# Editing a nanobody against a mussel cystatin-domain protein

The starting design was a nanobody directed at a cystatin domain-containing protein from Mytilus. All structures and binding outcomes here came from prediction, not laboratory measurement.

Target: MSKPQIYGGWGPEQRSDADIQALVDNNPQMISLLRAAMNDQVLQVTSLTYRSQVVAGINYVVKVRTQNNEHVLLRIFQPLPGQGQLELVKFKVTEPIPTEF

Starting nanobody: EVQLVESGGGLVRAGGSLRLSCAASLRTSDYIISTMGWFRQDPGKEREFVAAIFFIVDYTSYPDSVKGRFTISKDNARNAVYLQMNNLKPEDTAVYYCAVQVLGLTGPGELYYWGQGTQVTVSS

Structure prediction before any mutation:
Amino acid sequence: MSKPQIYGGWGPEQRSDADIQALVDNNPQMISLLRAAMNDQVLQVTSLTYRSQVVAGINYVVKVRTQNNEHVLLRIFQPLPGQGQLELVKFKVTEPIPTEF
Amino acid sequence: EVQLVESGGGLVRAGGSLRLSCAASLRTSDYIISTMGWFRQDPGKEREFVAAIFFIVDYTSYPDSVKGRFTISKDNARNAVYLQMNNLKPEDTAVYYCAVQVLGLTGPGELYYWGQGTQVTVSS
């Protein structure tokens, strides 16, 4: 059923859920970094989709949306248990949810 | 706020099998389990990663030293994981520790918890 132990490849884009939202929300300073990079009105983000990559831990690319419908891709690293904390590696402001080509 | 209950350790002859269990008890519904795993440690040595299972994306990870012999599995309903250890060798003798990582549903607050450990002894 699942694809356990996939090495190095990025999985398909999947719809987010409450678990991915929790993963996103557990990155300290994410909101302050987004406010500095985008605008000071950002209060929270809603995760839309994600992809994952198995390494020594898991990399995630999560597409999120601010309350003003601004899109951001978040790169988050989740290490193996006992080997560190979640890390917001980087982010990139992208286009809104497509309503155009 | 998380309690881990480990069981299943013991004495076994080389070539035998053991099954370890670890159940996480969450005190409040404000947390979810994101990862559970097993580590082991001999006296005087560094703690060694043995197995992990990620709950969010259903991924398991093992070092080469146990790959093919050990299998981690989960029971989502019980917030528990199991480590099936087959073809045990004397070098697998160690105290085995369960570890859990939880995430807060209302914002940052990653939490790690370790069990107290269970002894596994493999005699030649």

Residues are numbered sequentially along each chain, without an antibody numbering scheme. The binder's CDR2 loop lay against the target's strands near Val54 and Ile58 and reached the helix bearing Asp19. CDR3 stretched from target Asn26 to the loop around Gly84, while framework phenylalanines covered target Leu80 and Pro81. Each design was made from, and compared with, the best so far, called the working design.

## 1. Threonine 60 to leucine

Binder Thr60, in CDR2, only grazed target Gln5. The short version for leucine: likely better binding. Leu60 had no lasting contact with the target, so contacts did not explain the gain. The edit was carried forward.

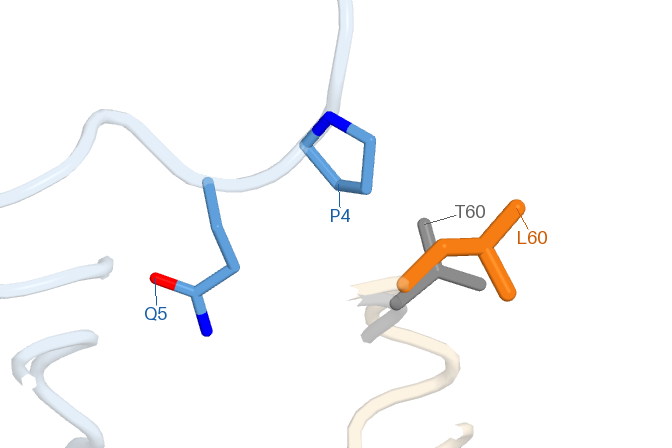
Threonine 60 to leucine near target Pro4 and Gln5, with the old side chain gray, the new one orange and target residues blue. Each close-up shows one of several predicted models, with close polar atoms joined by dashes; a bond that most other predictions lack is treated as absent in the text.

## 2. Alanine 99 to leucine and glycine 104 to aspartate

In CDR3, Ala99 brushed target Pro81, and the backbone of Gly104 hydrogen-bonded to target Asn26. The sequence containing these edits was predicted to bind far more loosely. No reliable bound arrangement emerged. Either larger side chain may have crowded the interface, and neither was kept.

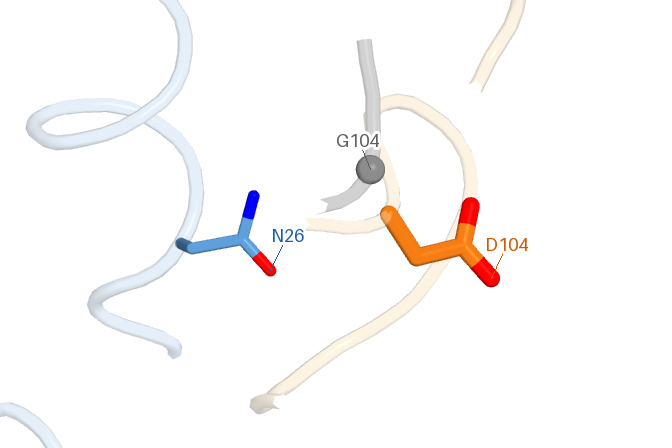
Glycine 104 to aspartate beside target Asn26.

## 3. Serine 61 to arginine

Binder Ser61, in CDR2, lightly touched target Leu80. Predicted engagement by the arginine variant persisted essentially unchanged. Arg61 hydrogen-bonded to the backbone of target Val55 and Ala56, while binder Tyr112 lost contact with target Gly82. The cost of ordering a flexible arginine may have offset its bonds. Serine stayed.

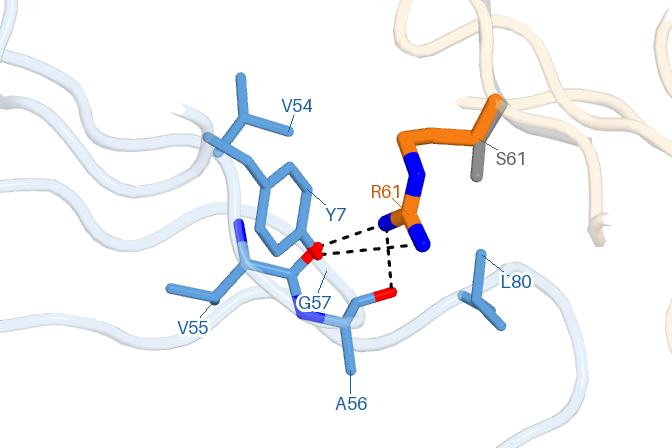
Serine 61 to arginine near target Val55, Ala56 and Leu80.

## 4. Tyrosine 59 to arginine and tyrosine 112 to aspartate

Tyr59 in CDR2 rested on target Val54, and Tyr112 in CDR3 on target Gly82. The modelled interface after these edits was plausibly more stable. Arg59 kept the Val54 contact and hydrogen-bonded to the side chain and backbone of target Ser52, while Asp112 bonded to the Gly82 backbone. Binder Phe54 also shifted from target Gln78 and Pro79 toward Val54. Polar groups may have suited these sites better than rings, though this design could not apportion the credit. Both edits were kept.

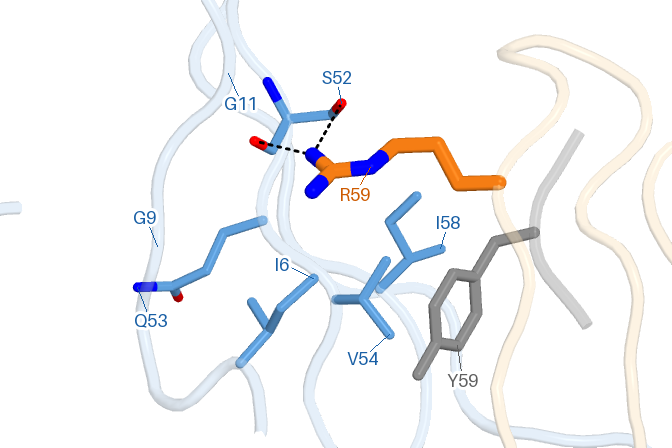
Tyrosine 59 to arginine near target Ser52, Val54 and Ile58.

## 5. Valine 57 to phenylalanine and leucine 103 to asparagine

Val57 in CDR2 nestled against target Tyr50 and Tyr60, and Leu103 in CDR3 against target Leu23 and Asn26. The resulting nanobody was predicted to be a far looser binder than the working design. It could not be placed confidently on the target. Added bulk at 57 or lost hydrophobicity at 103 could have been responsible. Both edits were discarded.

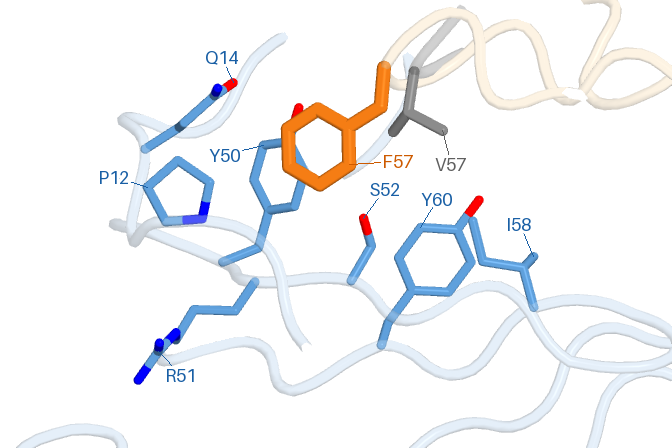
Valine 57 to phenylalanine near target Tyr50, Ser52 and Tyr60.

## 6. Isoleucine 56 to valine

Binder Ile56, in CDR2, leaned on Asp19 and Ile20 of the target helix. The short version for valine: likely much worse binding. Val56 touched the same residues, although binder Gln101 lost contact with target Pro81. One less methyl group may have loosened the fit, but the contacts hardly explained so large a drop. Isoleucine stayed.

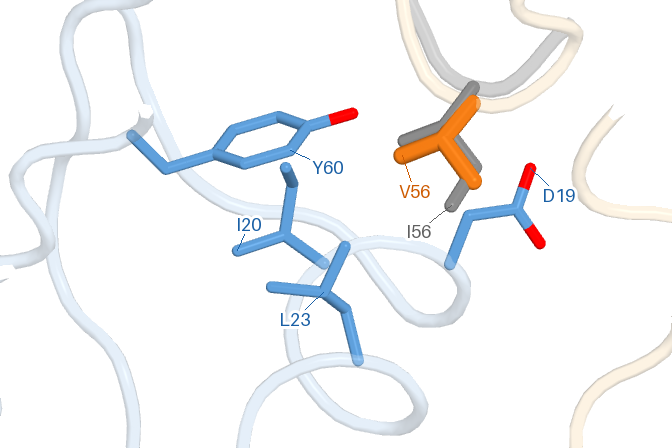
Isoleucine 56 to valine beside target Asp19, Ile20 and Leu23.

## 7. Arginine 59 to histidine

Binder Arg59 bonded to target Ser52 and lay against Val54. The sequence containing histidine was predicted to bind about as tightly. His59 gave up the Ser52 bonds and sat against target Val54 and Ile58, with contacts rearranging elsewhere. Those bonds therefore seemed replaceable. Arginine remained in the working design.

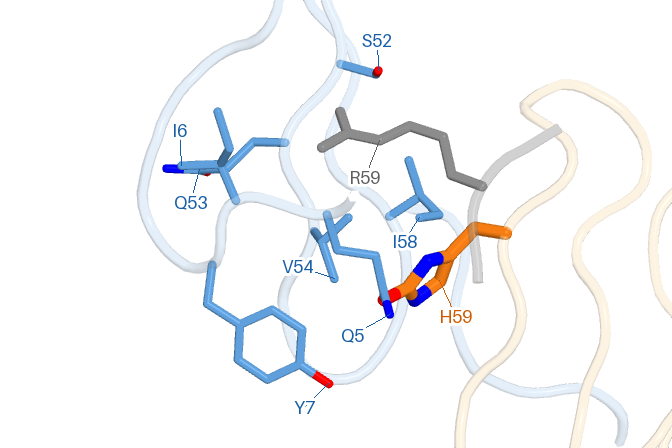
Arginine 59 to histidine near target Ser52, Val54 and Ile58.

## 8. Glutamate 110 to glutamine

Glu110, in CDR3, lay along target Gln85 and Leu86 and hydrogen-bonded to the Leu86 backbone. Computed engagement by the glutamine variant intensified. Gln110 kept that bond and added another to the backbone of target Gly84. An amide can both donate and accept hydrogen bonds, whereas a carboxylate only accepts, which probably suited this exposed backbone. The edit was adopted.

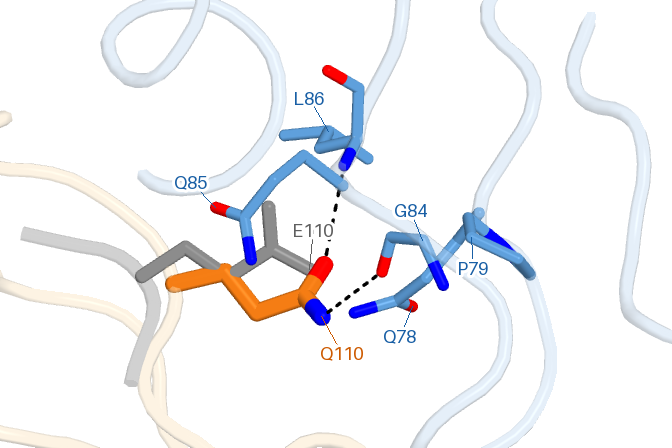
Glutamate 110 to glutamine beside target Gly84, Gln85 and Leu86.

## 9. Glutamine 110 to arginine

Binder Gln110 bridged the backbone of target Gly84 and Leu86. The modelled interface with arginine was plausibly less stable. Arg110 held Gly84 but lost the Leu86 bond, perhaps because its side chain can donate hydrogen bonds but cannot accept them. Glutamine stayed.

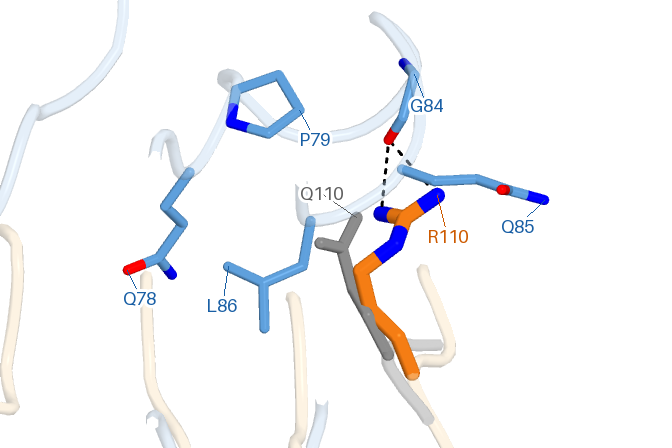
Glutamine 110 to arginine beside target Gly84, Gln85 and Leu86.

## 10. Valine 57 to phenylalanine

Binder Val57, seated against target Tyr50 and Tyr60, was now edited alone. The result was a far looser predicted binder than the working design. Again no trustworthy complex emerged, suggesting too little room for a ring. This edit could by itself account for design 5, leaving the effect of Asn103 unknown. Valine was retained.

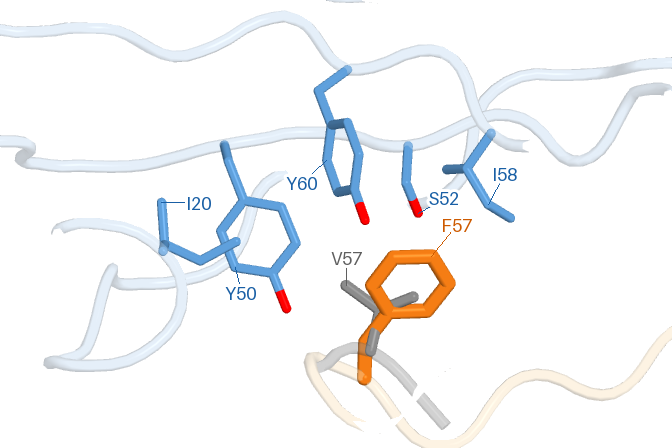
Valine 57 to phenylalanine near target Tyr50, Ile58 and Tyr60.

## 11. Phenylalanine 54 to alanine

Binder Phe54, in CDR2, covered target Val54, Gly57, Ile58 and Leu80. The short version for alanine: likely much worse binding. Ala54 reached only Ile58, probably leaving a hydrophobic hollow unfilled, and new contacts elsewhere did not compensate. Phenylalanine stayed.

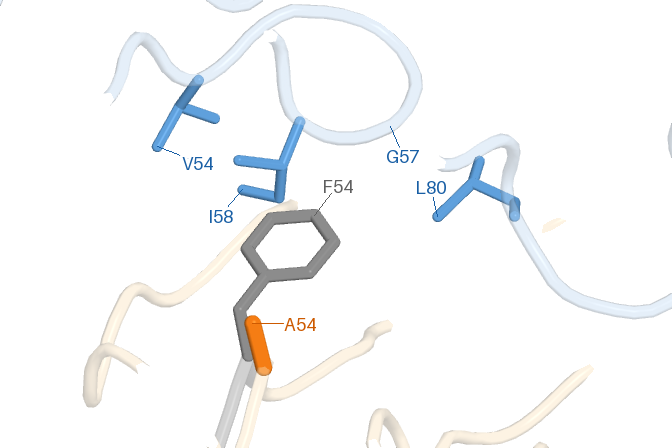
Phenylalanine 54 to alanine among target Val54, Gly57, Ile58 and Leu80.

## 12. Leucine 60 to isoleucine

Binder Leu60 by now just skimmed target Val54. The sequence containing isoleucine was expected to bind with roughly unchanged tightness. Ile60 made the same marginal contact, and this peripheral site apparently did not distinguish the isomers. Leucine was retained.

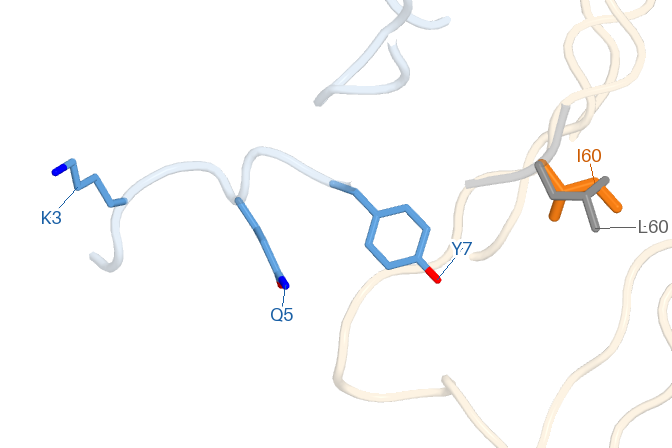
Leucine 60 to isoleucine near target Lys3, Gln5 and Tyr7.

## 13. Aspartate 112 to tyrosine

Binder Asp112 hydrogen-bonded to the backbone of target Gly82. Predicted engagement by the tyrosine variant waned sharply. The restored ring touched Gly82 without bonding to it. Binder Phe54 also lost target Val54 and Leu80, and binder Gln101 lost its bond to target Pro79. Aspartate seemed to help seat the wider interface, suggesting that it had contributed to design 4. It stayed.

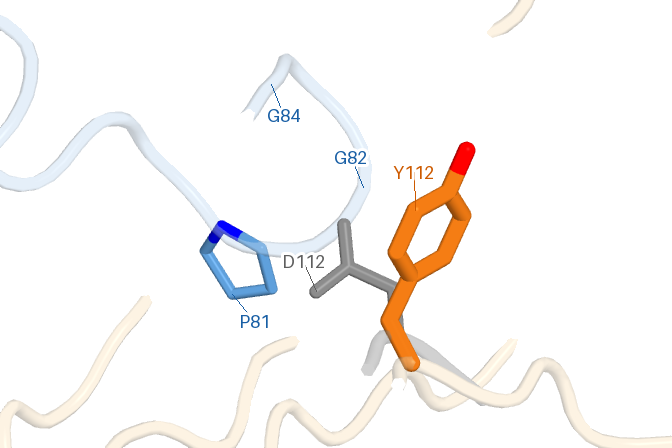
Aspartate 112 to tyrosine beside target Pro81, Gly82 and Gly84.

## 14. Glutamine 101 to tryptophan

Gln101, in CDR3, touched target Gln78 and Pro81 and hydrogen-bonded to the Pro79 backbone. The modelled interface with tryptophan was plausibly far less stable. Trp101 spread across target Gln78 to Pro81 and Gln85, but the Pro79 bond vanished, as did that between binder Gln110 and target Gly84. Broader contact apparently could not replace well-placed polar groups. The edit was dropped.

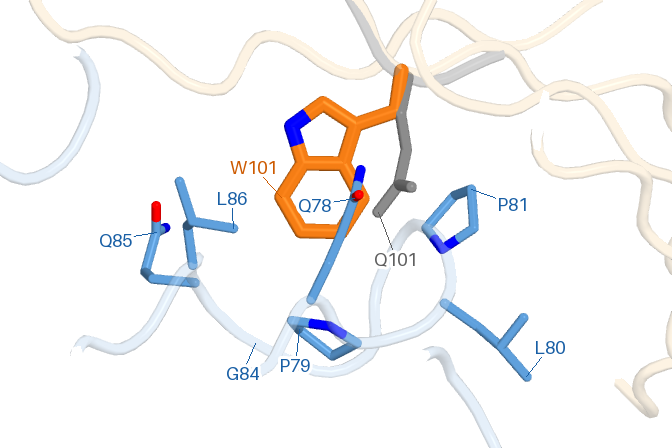
Glutamine 101 to tryptophan near target Gln78, Pro79, Pro81 and Gln85.

## 15. Leucine 105 to arginine and glycine 107 to serine

In CDR3, Leu105 made slight contact with target Ala22, and Gly107 with target Asp25 and Asn26. The resulting nanobody was a tighter predicted binder than the working design. Arg105 formed a salt bridge with target Asp19, while Ser107 had no persistent contact. Binder Ile56, Leu103 and Pro108 gained contacts with target Leu23, Leu86 and Asp25, respectively. Charge pairing was a plausible cause, but neither edit was tested alone. Both were carried forward.

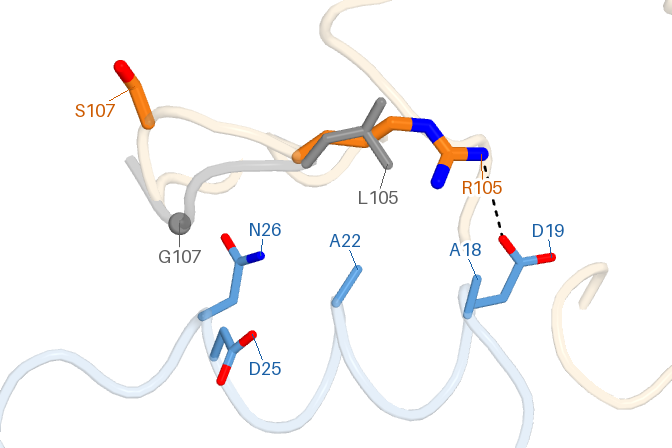
Leucine 105 to arginine and glycine 107 to serine near target Asp19, Ala22, Asp25 and Asn26.

## 16. Isoleucine 32 to tyrosine and glycine 104 to histidine

Ile32 in CDR1 rested on target Asp19, and binder Gly104 bonded through its backbone to target Asn26. The short version for this pair: likely worse binding. Tyr32 bonded to the Asp19 backbone and touched target Ala22, and His104 preserved the Asn26 bond. However, binder Ile56, Val57 and Leu103 each lost a contact, suggesting that one or both rings had nudged the binder aside. Neither edit was kept.

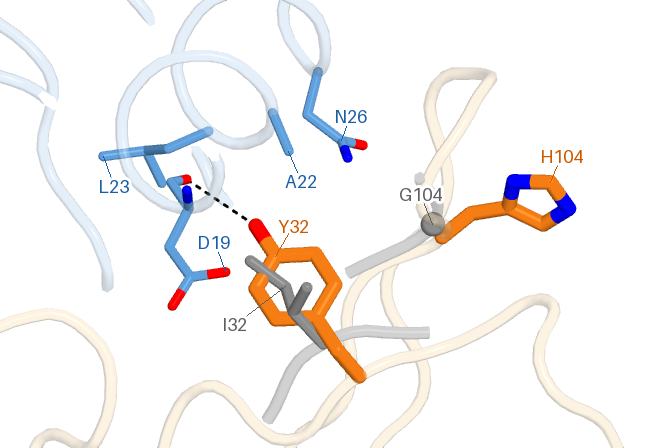
Isoleucine 32 to tyrosine and glycine 104 to histidine near target Asp19, Ala22 and Asn26.

## What the target wants from a binder

Design 15 was the best overall, with a confidently modelled interface and far better predicted binding than the start. It carried Arg59, Leu60, Arg105, Ser107, Gln110 and Asp112.

Final nanobody: EVQLVESGGGLVRAGGSLRLSCAASLRTSDYIISTMGWFRQDPGKEREFVAAIFFIVDRLSYPDSVKGRFTISKDNARNAVYLQMNNLKPEDTAVYYCAVQVLGRTSPGQLDYWGQGTQVTVSS

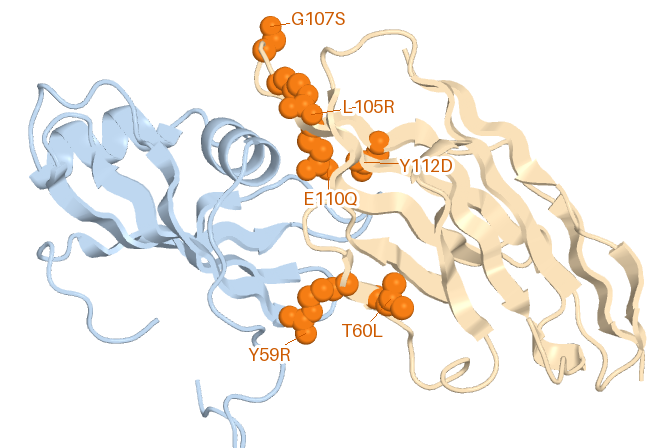
The final complex, with the target pale blue, the binder pale orange and side chains differing from the start as orange spheres.

The predictions favored closely fitted hydrophobic residues in CDR2: a ring at 54 over target Val54, Ile58 and Leu80, isoleucine at 56 against the helix, and compact valine at 57 beside target Tyr50 and Tyr60. Position 59 accepted arginine or histidine, and 60 leucine or isoleucine.

In CDR3, they favored polar side chains that bonded to the target's loop backbone: Gln101 to Pro79, Gln110 to Gly84 and Leu86, and Asp112 to Gly82. Less certainly, since the evidence came from paired edits, they favored arginine at 105 opposite target Asp19 and glycine at 104 beside target Asn26.

They disfavored shrinking binder residues 54 or 56, placing large rings at 57, 101 or 112, and putting a charge at 110.